Student: The target is a predicted CoA-binding protein from Clostridiaceae: MEAKDFLKYKNWVVAGDVLNEMKYAGRIYQKLNRRGYHVAGLHPKEENPSVFKSFQDLEGEDVKYEVLNLVINPTRGLEIVQDAEAYGIKMVLAQPGARSYEIQDFCVKHGMEYVEGCTLVELSY

The starting design is an antibody Fv: VH: QVQLVQSGAEVKKPGASVKVSCKASGYTFTKYNMNWVRQAPGQGLEWMGEIRPKDGKTYYDEKFQGRVTMTRDTSISTAYMELSRLRSDDTAVYYCARFVEGITYGEAYWGQGTTVTVSS VL: DIQMTQSPSFLSASVGDRVTITCRASQSSLFLLAWYQQKPEKAPKRLIYKNRPDGSGVPSRFSGSGSGTEFTLTISSLQPEDFATYYCQQRGRYTYTFGQGTKLEIK

How does it sit?

Tutor: All structures and binding effects here are computed, not measured. HC and LC mark the binder's heavy and light chains, each numbered sequentially; residues without a chain label are the target's.

In CDR-L1, LC L30 nestles against target V18, L19, Y29 and V51. In CDR-L3, LC R93 lies along the target loop from N48 to F52, and LC R91 forms a salt bridge with E61. The heavy chain meets that same acidic stretch, with HC R52 hydrogen-bonding to the E59 backbone and HC N33 to G60 and D62. This is our first template, the running best against which each round is judged.

Student: If HC T104N and LC Y49L were adopted, would they be worth keeping?

Tutor: No, predicted binding declines. HC T104 has no stable target contact, and LC Y49, in the framework, only grazes H38. The variant cannot be placed reliably, and those sparse contacts don't explain why.

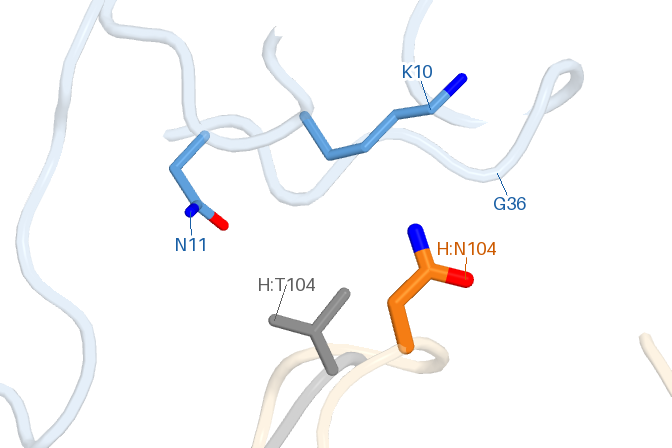
HC T104N near target K10, N11 and G36, with the old side chain gray, the new one orange and target residues blue. These views use one predicted model apiece and draw its polar contacts as dashes; a bond that most other predictions lack is treated as absent in the text.

Student: Gain, loss or no change from HC N33D with LC R52N?

Tutor: A predicted loss. In the template, HC N33 bonds to G60 and D62, and LC R52 to the R34 backbone; the variant's pose is uncertain. Aspartate may be repelled by the acidic stretch, and asparagine may lack arginine's reach, but neither substitution is isolated.

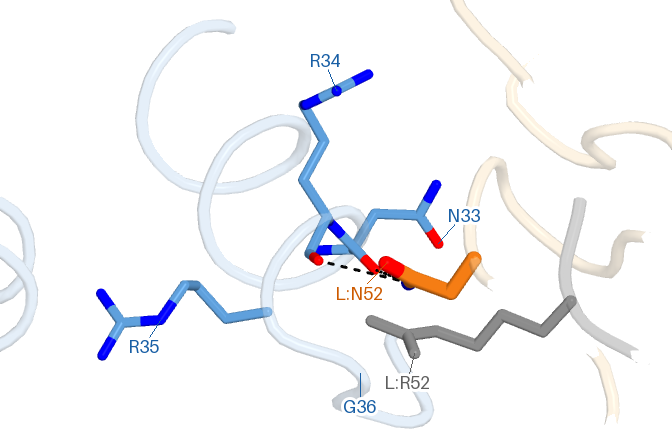
LC R52N beside target N33, R34, R35 and G36.

Student: How's binding affected by LC R93V?

Tutor: Negatively, in the model. The arginine hydrogen-bonds to the backbones of N48 and V51 and rests against P49 and F52. No trustworthy pose emerges with valine, plausibly because its short side chain cannot donate hydrogen bonds.

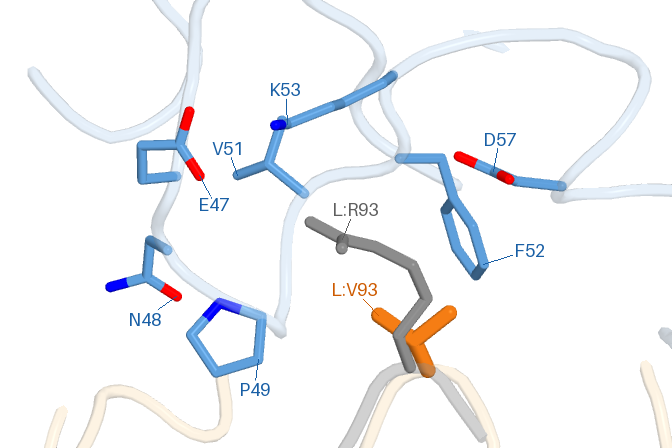
LC R93V laid onto the template's pose, near target N48, P49, V51 and F52.

Student: Would LC R91S be worth keeping?

Tutor: No, binding is expected to weaken. Serine is small and neutral, so it cannot reproduce the salt bridge to target E61. That is the likely cause, though the variant's placement is unresolved.

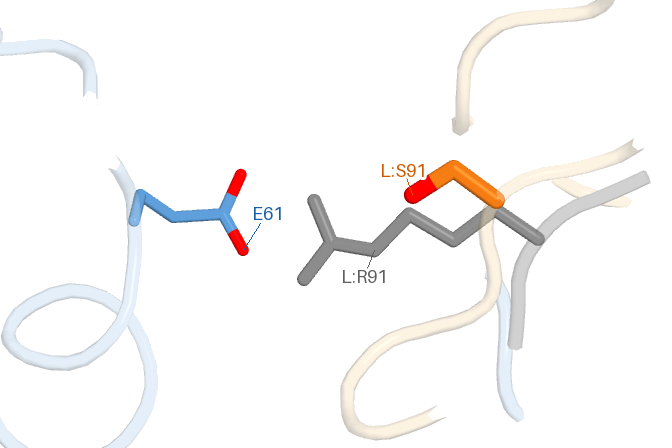
LC R91S laid onto the template's pose, beside target E61.

Student: Gain, loss or no change from LC L30E?

Tutor: A computed loss. Leucine fits a largely hydrophobic patch formed by V18, L19, Y29 and V51. Glutamate's contacts can't be assigned, but burying a charge there would probably be costly.

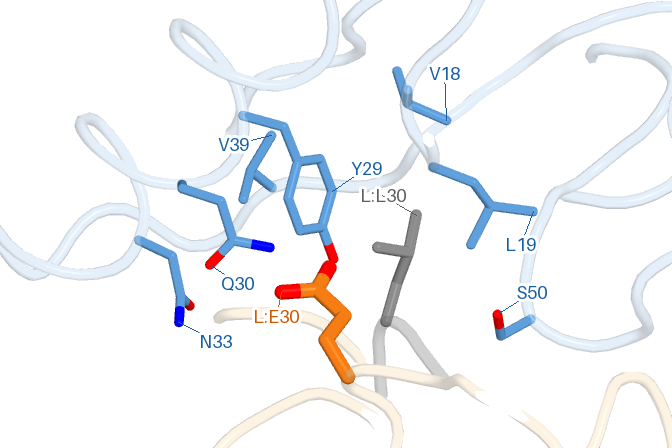
LC L30E laid onto the template's pose, near target V18, L19, Y29 and S50.

Student: How's binding affected by LC F31L with LC R93M?

Tutor: Negatively, by prediction, and no dependable pose results. LC F31 had its ring against S50 and F52, while methionine lacks the polar tip with which LC R93 grips the target backbone. Either change could be responsible.

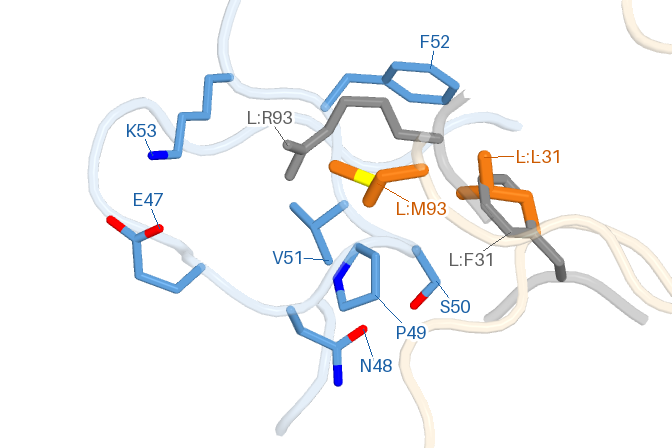
LC R93M and LC F31L laid onto the template's pose, along target E47 to K53.

Student: If HC F99L and LC R91H were adopted, would they be worth keeping?

Tutor: No, modelled binding declines. HC F99 only brushes D62, whereas LC R91 pairs with E61. Histidine, shorter and mostly neutral, may replace that charge poorly, like serine. But the new contacts are unknown, and the phenylalanine could matter too.

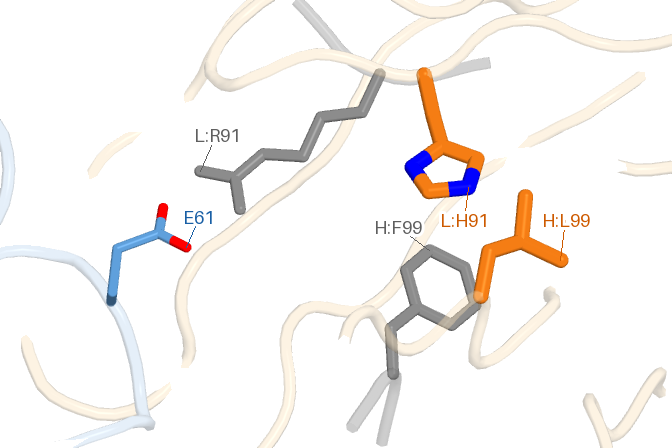
LC R91H and HC F99L with target E61.

Student: Gain, loss or no change from HC T104E?

Tutor: A predicted gain, so it joins the template. Threonine had no lasting partner, while glutamate lies against target K10. Opposite charges plausibly help, although no salt bridge is evident. Nearby in CDR-H3, HC E101 gains a backbone hydrogen bond to D62 and escapes the like charge of E61, while LC L32 loses touch with target N33.

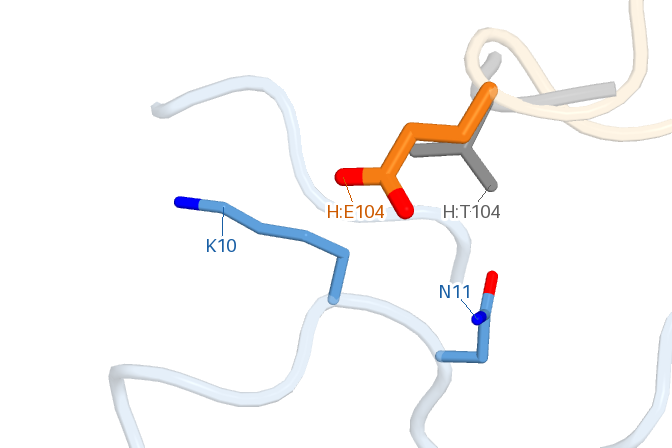
HC T104E near target K10 and N11.

Student: How's binding affected by LC S29V?

Tutor: Positively, by a large predicted margin, and it is carried forward. Both side chains merely skim S50, so local contacts don't explain it. The pose shifts: HC Y32 and HC V100 settle against D62, HC E101 nears E61 again, and HC N33 and HC R52 lose their hydrogen bonds. Valine may act indirectly by shaping CDR-L1.

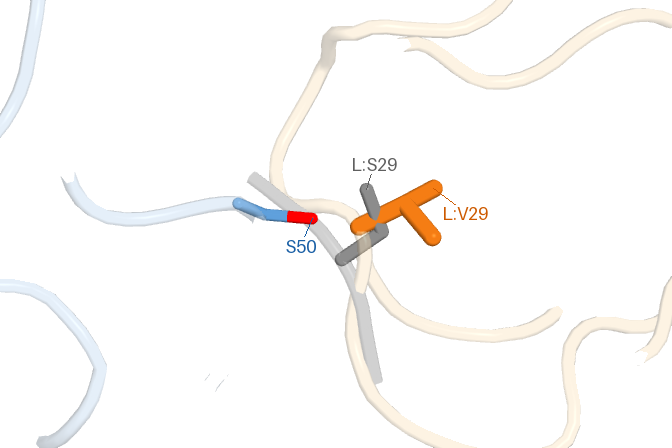
LC S29V beside target S50.

Student: Would LC V29L with LC L32R be worth keeping?

Tutor: Yes, computed binding improves, and both enter the template. LC L29 still only skims S50. Where LC L32 leaned on S50, arginine lies against F52 and forms a salt bridge with E61. Its long stem and positive tip seem well suited to that pair, though the credit can't be divided between the substitutions.

Elsewhere, HC R52 regains the E59 backbone, HC Y105 meets V63 and LC Q27 meets N48, while CDR-H3 gives up some contacts with D62 and H38.

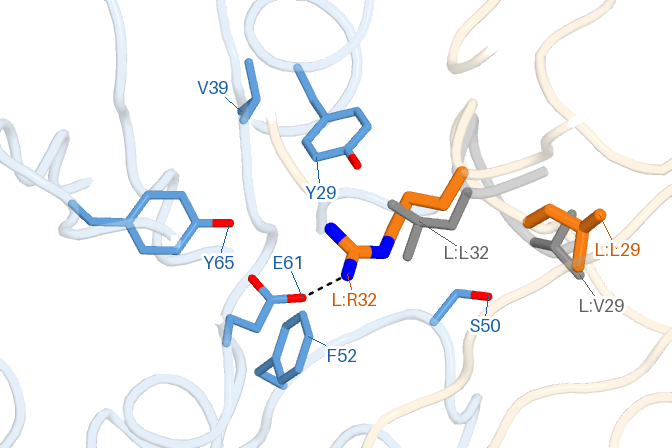
LC L32R and LC V29L with target S50, F52, E61 and Y65.

Student: Gain, loss or no change from LC Q27Y?

Tutor: No real change is predicted, so the template stays. Tyrosine keeps glutamine's contact with N48 and adds P49, but LC I2 loses P49. It looks like an even trade.

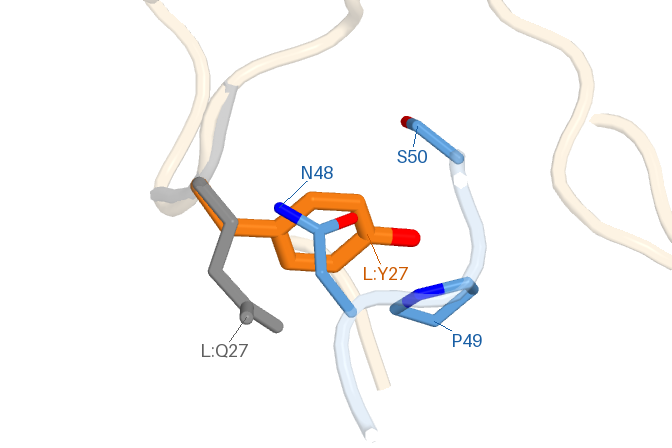
LC Q27Y near target N48, P49 and S50.

Student: How's binding affected by LC Q27I with LC L30V?

Tutor: Very negatively, in the model. LC I27 touches N48 and P49, as the tolerated tyrosine did. LC V30 still meets Y29 but loses leucine's contacts with L19 and S50 and its backbone hydrogen bond to Y29. That points toward the shorter valine, though it isn't isolated and contacts also rearrange elsewhere.

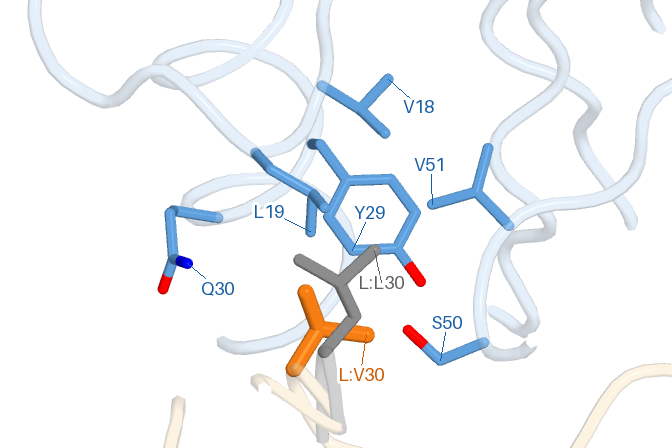
LC L30V near target V18, L19, Y29 and S50.

Student: If HC E101P were adopted, would it be worth keeping?

Tutor: No, predicted binding falls. The glutamate sits close to the like charge of target E61, yet it fits against E61 and V63 and bonds through its backbone to D62. Proline touches D62 and V63 without that bond. It has no backbone NH to donate and restricts the loop, which may outweigh any relief from repulsion.

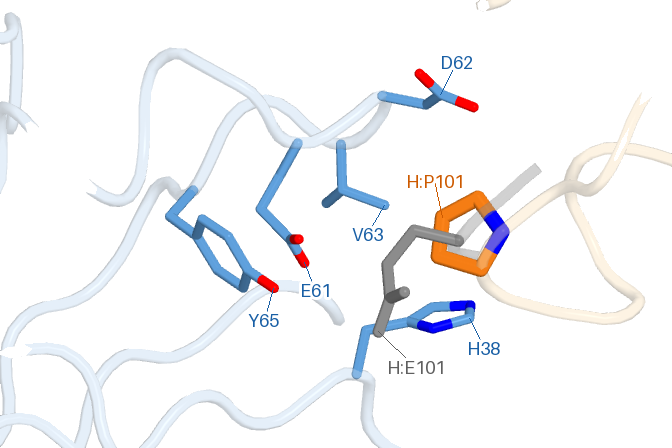
HC E101P near target E61, D62 and V63.

Student: Gain, loss or no change from LC R93Q?

Tutor: A large computed loss. In this template, arginine bonds to the backbones of E46, N48 and V51, despite the nearby positive K53. Glutamine keeps the V51 bond and the main-chain pairing with P49, and adds a bond to D57, but loses E46 and N48. Together with the valine result, this suggests the loop needs arginine's reach and multiple donors.

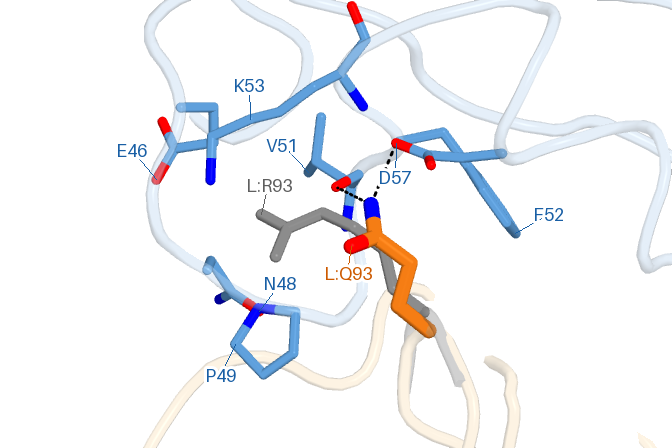
LC R93Q with target E46, N48, P49, V51 and D57.

Student: How's binding affected by HC K31N with LC R52G?

Tutor: It isn't, really, by prediction, and neither is kept. At HC position 31, both residues hardly reach D62. Glycine gives up LC R52's bond to the target N33 backbone and its contact with G36, while LC R32 gains a bond to the V39 backbone. The lost contacts seem dispensable or compensated.

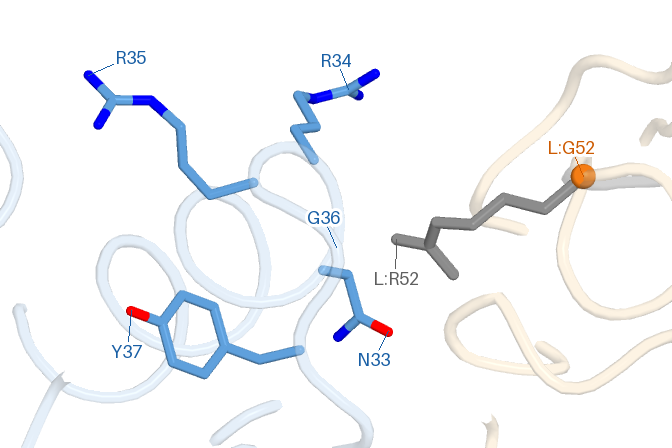
LC R52G beside target N33 to Y37.

Student: Would LC L30G be worth keeping?

Tutor: No, binding is expected to decline. Glycine only grazes L19, Y29 and S50, where leucine sat snugly, and the backbone bond to Y29 disappears. LC S28 picks up L19, but LC Q27, LC R52 and HC R52 lose contacts. The patch probably needs a substantial hydrophobic side chain.

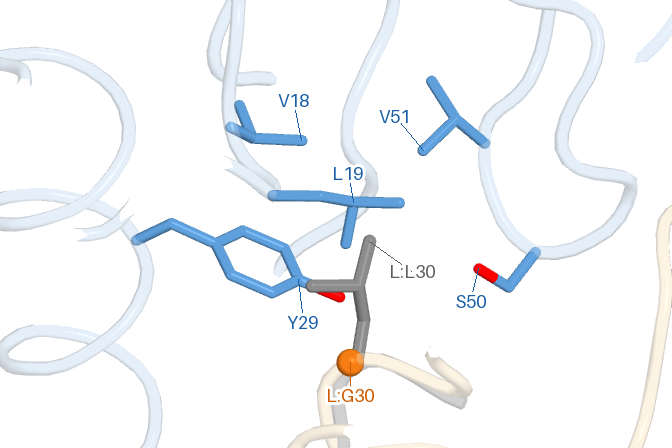
LC L30G near target L19, Y29 and S50.

Student: Which design comes out best overall?

Tutor: The template carrying HC T104E, LC S29L (by way of valine) and LC L32R, which is predicted to bind far better than the start: VH: QVQLVQSGAEVKKPGASVKVSCKASGYTFTKYNMNWVRQAPGQGLEWMGEIRPKDGKTYYDEKFQGRVTMTRDTSISTAYMELSRLRSDDTAVYYCARFVEGIEYGEAYWGQGTTVTVSS VL: DIQMTQSPSFLSASVGDRVTITCRASQSLLFRLAWYQQKPEKAPKRLIYKNRPDGSGVPSRFSGSGSGTEFTLTISSLQPEDFATYYCQQRGRYTYTFGQGTKLEIK

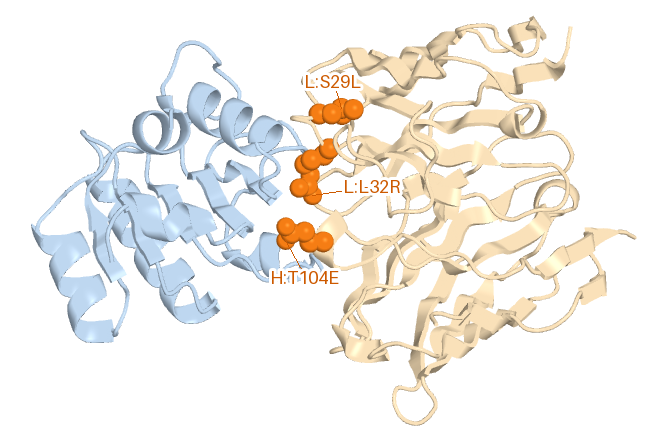
The whole final complex, with the target pale blue, the binder pale orange and side chains that differ from the start as orange spheres.

Student: What does this target want from a binder?

Tutor: The predictions favor two light-chain anchors: leucine at LC 30 against target L19 and Y29, and arginine at LC 93 along the backbone from E46 to V51. They also favor complementary charges, with LC R91 retained, LC R32 facing E61 and HC E104, which meets K10 when introduced. At LC 29 they prefer a hydrophobic residue despite little direct contact, although leucine there is supported only together with LC R32. HC 101 seems to need a backbone able to bond to D62.

They argue against shrinking or charging LC L30, replacing either CDR-L3 arginine, or putting proline at HC 101. LC 27, LC 52 and HC 31 appear more forgiving, at least for some substitutions.